# Nanobody variants against a bacterial DUF86 domain-containing protein

Target, a bacterial DUF86 domain-containing protein: MDQVILAEKLESLRRCVQRIEDKTPKDIGSLVRDIDLQDILVVNLTRAVQISIDIGSHIISSANQPMPQTMGDVFTKLQELGAISLDTSERLKKAVGFRNIAVHNYEVINWEIVYAICRNSLRDFRQFAQEICRYAVL

Starting nanobody, numbered sequentially along the chain: QVQLVESGGGLVQAGGSLRLSCAASGFTLRTFSVAWFRRAPGKEREFVAAIRWKEDSTFYTDSVKGRFTISRDHAKNTVSLQMNSLRPEDTAVYYCATKDVDDWRFYWGQGTRVTVSA

This is the structural model for those sequences.
Amino acid sequence: MDQVILAEKLESLRRCVQRIEDKTPKDIGSLVRDIDLQDILVVNLTRAVQISIDIGSHIISSANQPMPQTMGDVFTKLQELGAISLDTSERLKKAVGFRNIAVHNYEVINWEIVYAICRNSLRDFRQFAQEICRYAVL
Amino acid sequence: QVQLVESGGGLVQAGGSLRLSCAASGFTLRTFSVAWFRRAPGKEREFVAAIRWKEDSTFYTDSVKGRFTISRDHAKNTVSLQMNSLRPEDTAVYYCATKDVDDWRFYWGQGTRVTVSA
Repeated sequence: MDQVILAEKLESLRRCVQRIEDKTPKDIGSLVRDIDLQDILVVNLTRAVQISIDIGSHIISSANQPMPQTMGDVFTKLQELGAISLDTSERLKKAVGFRNIAVHNYEVINWEIVYAICRNSLRDFRQFAQEICRYAVL
Repeated sequence: QVQLVESGGGLVQAGGSLRLSCAASGFTLRTFSVAWFRRAPGKEREFVAAIRWKEDSTFYTDSVKGRFTISRDHAKNTVSLQMNSLRPEDTAVYYCATKDVDDWRFYWGQGTRVTVSA
């Protein structure tokens, strides 16, 4: 396990989450009316999910485990290895679902759901980061 | 707010010893671990050693096991790296680093230079 790679990826995750926090408006009407803001939040949410998967893939590879077939299975494998809790695994799997919609079906994005994620669920990425740091001796 | 300051670097002959120190301010019991990294001239930064803050368990990269000892002074809120049997390959700038549990930000010191002459 390469602690330098993990530290760099965790810092990138922090920056994405910070960007979302900085740009999340006080009300959903502001989000619905502002296409640039929509793009900023979706790009950074998508990046946060991808970075979390990359962290997980690095750990799984370092443990000489087969790579999971799906993005969601990365978090299941991390939980089985003891790197993250079941609760963190389940919450991050939901974030994969959002990322898949954003990548494949941007025009059907439900902005109420995006707003709720940005307001209430960023802590899931923080909890993931904390559990990874504890596991990886960071 | 959070600040790490390394000290104790210098020039030493191969086989010699140095003791590096990392002083932390702005936080105490709010970290999982403190680690030392190093960057040799022309090379990428690499992990050297770490100590878990709660358990005081220690971890070392293979190339320094048995030669380097990481330790913690709870009263002074400092972390030390005792480096014995130094080799020219240990020549690098040494950095301490930690992650705040609450803001999950990595904090790095400015580094202290260690030069080991043949």

All structures and effects on binding were computed predictions, not laboratory measurements.

## CDR1, CDR2 and the target's C-terminal tail

Round 1 made S33->V and F59->I in the binder. Both old residues rested against target V137, and S33 also hydrogen-bonded to the backbone of target L138. If these substitutions went ahead, the model predicted, the running best (here the starting design) would remain the better binder. The variant could not be placed reliably. Valine lacks serine's hydroxyl, a possible cost, although the two changes were not separated.

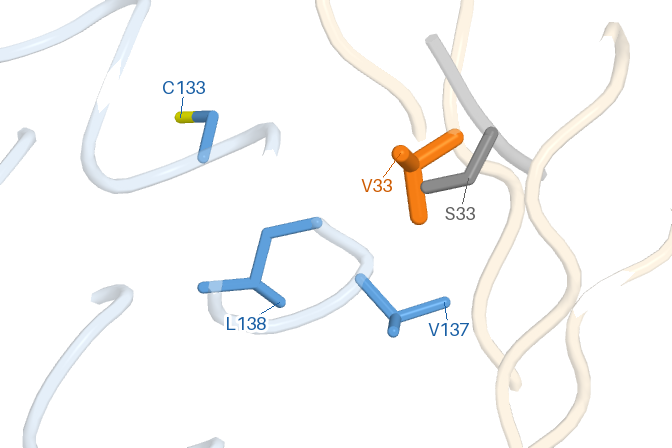
S33->V beside target C133, V137 and L138, with the old side chain gray, the new one orange and target residues blue. In every panel, a dashed line is a polar contact in that particular model; some don't hold up in repeat predictions, and the text doesn't count them.

Round 2 tried S33->L and F59->E, altering the same contacts with target V137 and L138. What the pair did, basically, was reduce predicted binding. No dependable pose emerged. Leucine may have been too bulky beside the tail's backbone, and charged glutamate was probably a poor partner for a valine.

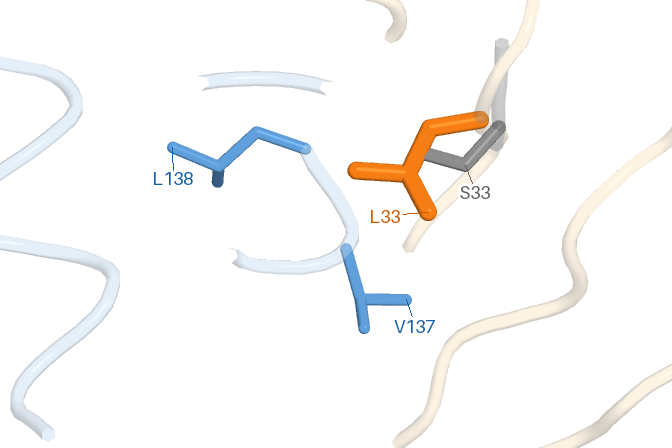
S33->L overlaid on the earlier pose, beside target V137 and L138.

## Around target R14 and along the tail

Round 3 considered R105->D in CDR3, where the binder's arginine lay against target R14 despite their like charges. Relative to the running best, predicted affinity was lowered. The pose became uncertain, so no salt bridge to R14 could be established. Arginine's long side chain may have supplied packing that a short aspartate could not replace, even with a complementary charge.

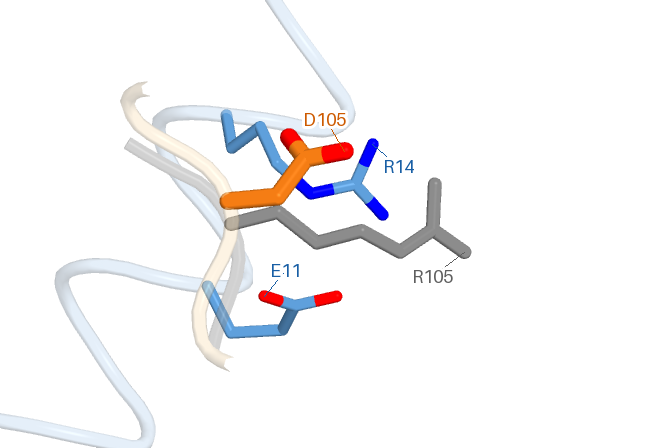
R105->D beside target E11 and R14.

Round 4 scored F32->N with D103->E. Binder F32 had leaned on target Q130, C133 and R134, while D103 had no consistent partner. Verdict: a predicted gain, and both were carried forward.

The pose shifted. N32 held no stable contact, E103 formed a backbone hydrogen bond with target R14, and binder K99 gained hydrogen bonds to the backbone of target C133, R134 and A136. Binder F47 left target Q3, W104 left target V17, and R52 lost its bond to target R134. The new hydrogen bonds may have outweighed these losses, but neither substitution could be credited alone.

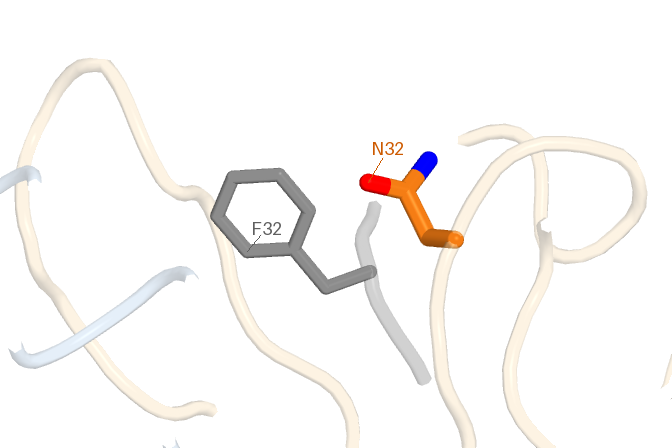
F32->N, with the earlier binder overlaid on the variant's pose and no target residue near enough to draw.

Round 5 combined A97->T and R105->Y. Binder A97 only grazed target L138, while R105, still against target R14, formed a salt bridge with target E11 in this pose. If the pair went ahead, the running best was expected to be the better binder by far. The model found no convincing placement. Tyrosine could not have kept the salt bridge, and branched threonine may have crowded its surroundings.

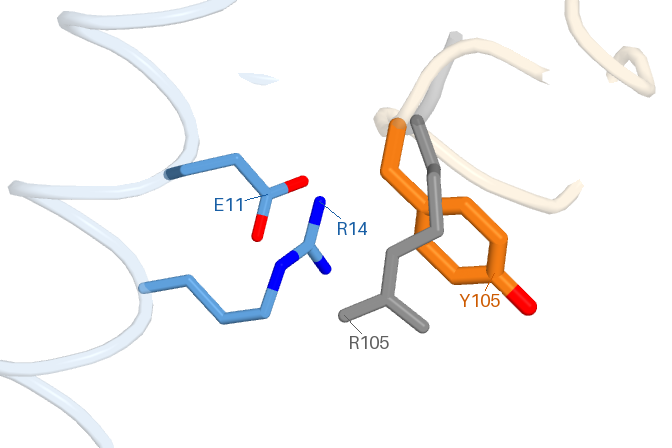
R105->Y overlaid on the earlier pose, beside target E11 and R14.

Round 6 made S33->A and R52->G. Binder S33 now just brushed target L138, and R52 lightly touched target R134, A136 and V137. What this trimming did was sharply reduce predicted binding. The variant's contacts could not be assigned with confidence. Such light contacts hardly explained so large a loss, though glycine may have loosened CDR2.

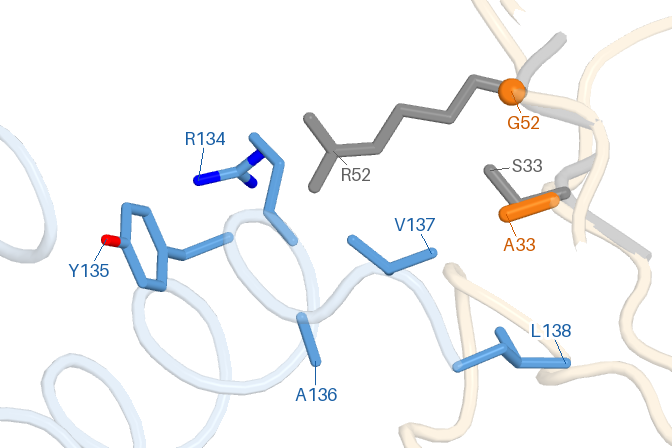
R52->G and S33->A overlaid on the earlier pose, beside target R134 through L138.

Round 7 considered F59->L with E103->S. Binder F59 no longer had a steady partner, and E103 had its backbone hydrogen bond with target R14. Relative to the running best, computed affinity was raised, and both substitutions were kept.

The pose moved again. L59 settled against target V137, and S103 only skimmed target R14 and R126. Binder S33 gained packing against target V137 and L138 and a hydrogen bond to the V137 backbone, while K99 gave up its bonds to the target backbone. A closer fit around the tail was a plausible reason, with each substitution's share unknown.

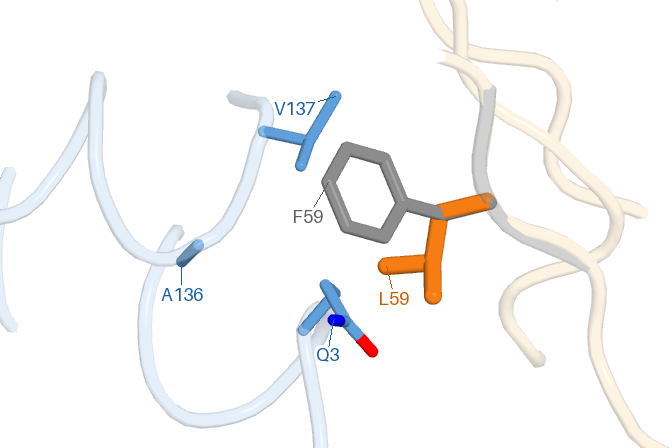
F59->L beside target Q3, A136 and V137, with the earlier binder overlaid on the variant's pose.

Round 8 scored S33->V alone. The binder's serine sat against target V137 and L138 and hydrogen-bonded to the backbone of both. Verdict: a predicted loss. Valine kept the packing but not the hydrogen bonds, and binder A50 lost touch with target V137. This suggested that the tail's exposed backbone needed a small polar partner, consistent with the earlier losses involving position 33.

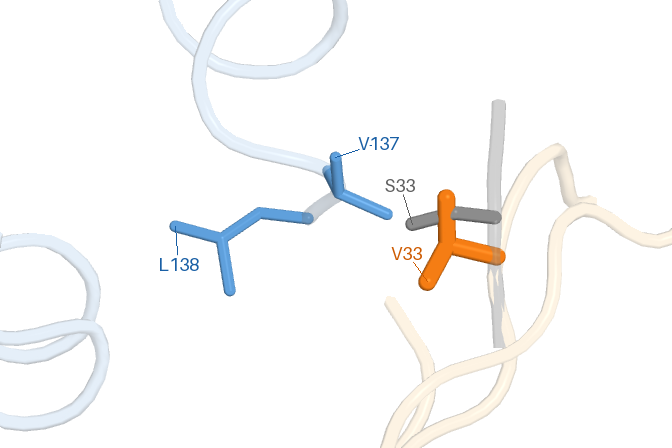
S33->V beside target V137 and L138.

## CDR3 and the target helices

Round 9 paired K99->L with S103->D. Binder K99 lay along target C133, and S103 made glancing contact with target R14 and R126. Had these substitutions gone ahead, the running best would have been much the better binder, by prediction. No trustworthy pose resulted. Leucine lacks lysine's reach and amino group, and both changes made CDR3 more negative; either effect may have unsettled the loop.

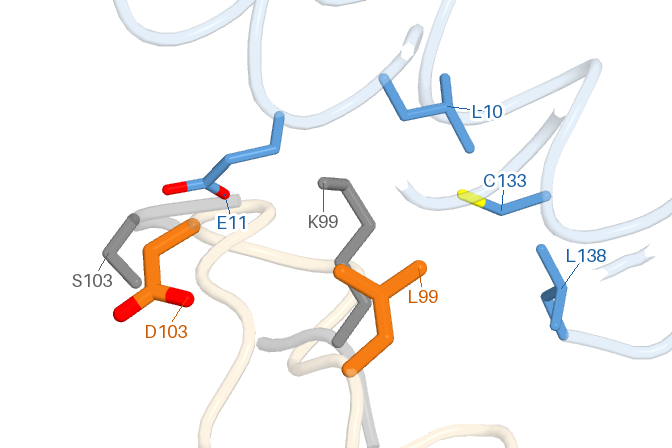
K99->L and S103->D beside target L10, E11, C133 and L138.

Round 10 made W104->Q and R105->D. Binder W104 nestled among target L13, R14, V17, F125, R126 and A129, with R105 also against R14. What the pair did, basically, was cut modelled binding severely. The binder's placement became unclear. R105->D had already been unfavorable alone, and removing a large ring from a mostly hydrophobic pocket probably added to the cost.

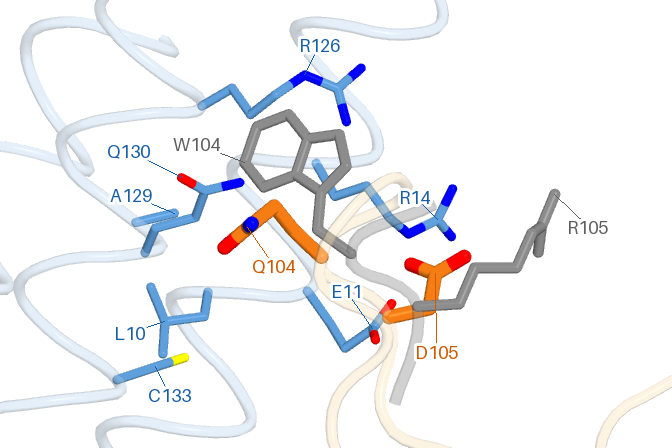
W104->Q and R105->D overlaid on the earlier pose, beside target residues including E11, R14, R126 and A129.

Round 11 considered F106->N, where the binder's phenylalanine touched target A7 and L138. Relative to the running best, predicted affinity was greatly lowered. The model could not seat the variant with confidence. A small amide was probably unable to fill the nonpolar space between the target's N-terminal helix and its tail.

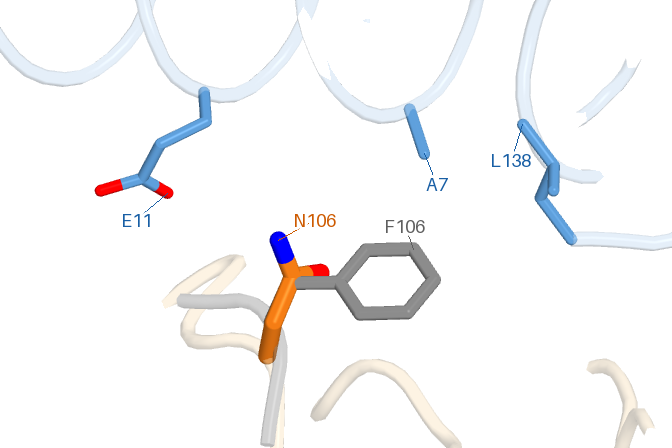
F106->N beside target A7, E11 and L138.

## The CDR2 loop, the helical pocket and the tail

Round 12 scored D56->G, at a binder CDR2 position with no lasting target contact. Verdict: a predicted gain, and the variant became the running best. Glycine did not engage the target either, but binder N32 gained hydrogen bonds to the backbone of target C133 and L138. The effect appeared indirect: glycine may have eased the CDR2 turn and let neighboring CDR1 settle.

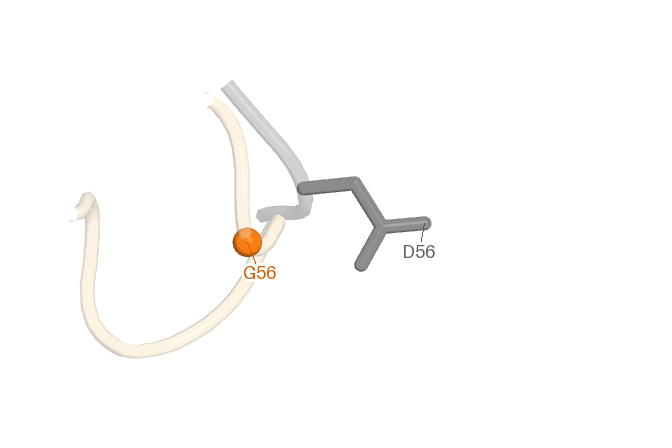
D56->G, with no target residue near enough to draw.

Round 13 isolated W104->Q, with the binder's tryptophan still among target L13, R14, V17, F125, R126 and A129. If this substitution went ahead, the running best was predicted to bind far better than the variant. Glutamine touched target R14 and R126 and hydrogen-bonded to the R126 backbone, but lost the nonpolar partners. The new bond apparently could not repay the lost hydrophobic burial.

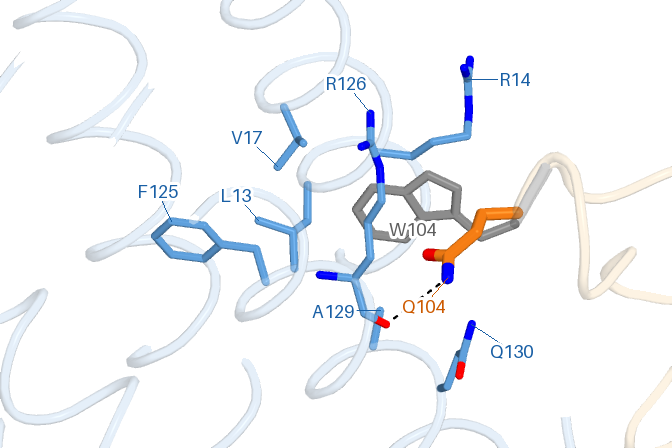
W104->Q beside target L13, R14, V17, F125, R126, A129 and Q130.

Round 14 combined L59->S and S103->D. Binder L59 rested on target V137, and S103 scarcely reached target R14. What these substitutions did was greatly reduce expected binding. S59 had no regular contact, D103 remained marginal beside R14, and binder N32 lost its bonds to the target backbone. Uncovering V137 was a likely cost, though the aspartate may have contributed.

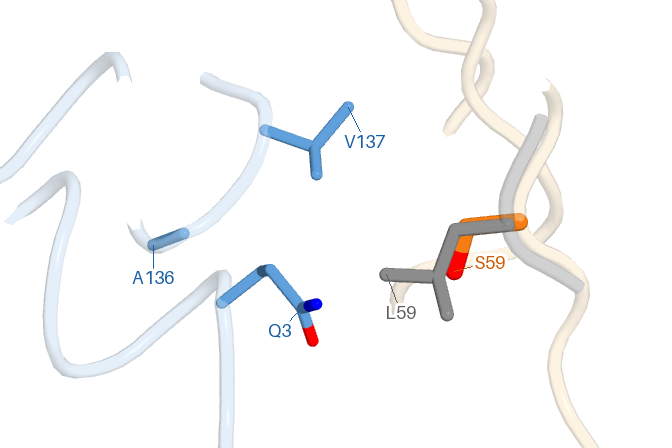
L59->S beside target Q3, A136 and V137.

Round 15 considered W104->F, replacing the binder ring that filled the pocket between the target helices. Relative to the running best, modelled affinity was much lower. Phenylalanine reached only target R14 and R126, and binder N32 again lost its hydrogen bonds to the target. Aromatic character alone seemed insufficient, with the larger indole needed to reach the nonpolar residues.

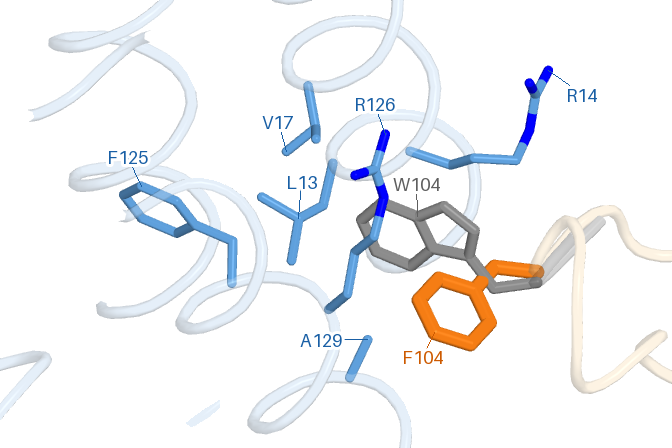
W104->F beside target L13, R14, V17, F125, R126 and A129.

Round 16 scored S33->V with A50->P. Binder S33 touched target V137 and L138 and bonded to their backbone, and A50 sat against V137. Verdict: a large predicted loss. Both new residues kept the packing, but the hydrogen bonds from binder positions 32 and 33 disappeared, and binder F37 left target Q3. Valine probably repeated its earlier cost, and proline may have distorted the strand leading into CDR2.

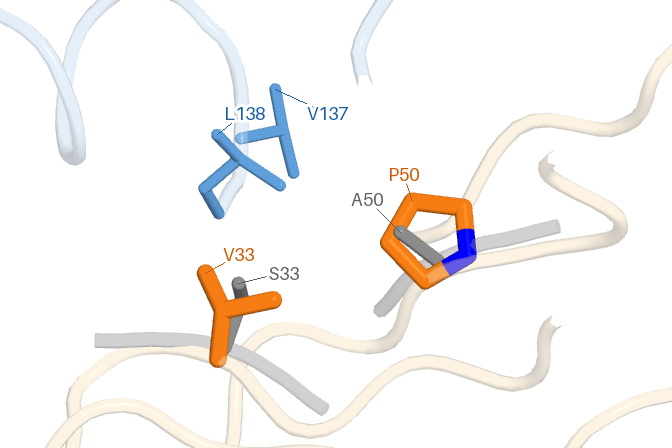
S33->V and A50->P beside target V137 and L138.

## The whole interface

The best design overall came from round 12 and carried F32->N, D56->G, F59->L and D103->S relative to the start. It was predicted to bind far better than the starting nanobody, with moderate confidence in the modelled interface.

Final sequence: QVQLVESGGGLVQAGGSLRLSCAASGFTLRTNSVAWFRRAPGKEREFVAAIRWKEGSTLYTDSVKGRFTISRDHAKNTVSLQMNSLRPEDTAVYYCATKDVDSWRFYWGQGTRVTVSA

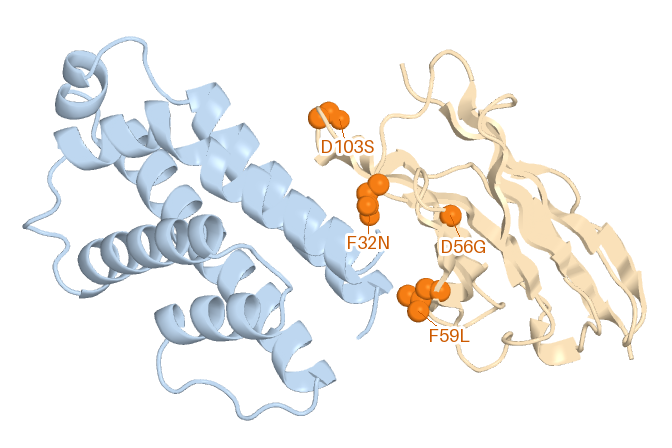
The final complex, with the target pale blue, the binder pale orange and side chains differing from the start as orange spheres.

Against the target helices, the predictions favored large hydrophobic binder side chains: tryptophan at 104 in the pocket lined by target L13, V17, F125 and A129, and phenylalanine at 106 against target A7, L10 and L138. Long, basic K99 and R105 lay against target C133 and R14, respectively. Framework F37 and F47, never varied, covered target Q3.

At the tail, they favored small polar residues that bonded to the target backbone, N32 and S33, with binder A50, R52 and L59 surrounding target V137. Glycine was preferred to aspartate at 56, away from the contact surface, while serine at 103 was never tested alone.

The predictions argued against shrinking W104, making F106 small and polar, removing the S33 hydroxyl, or reversing the charge of R105 merely because target R14 lay nearby. Polar residues at 59, glycine at 52, proline at 50 and leucine at 99 also fared poorly, though only in paired substitutions.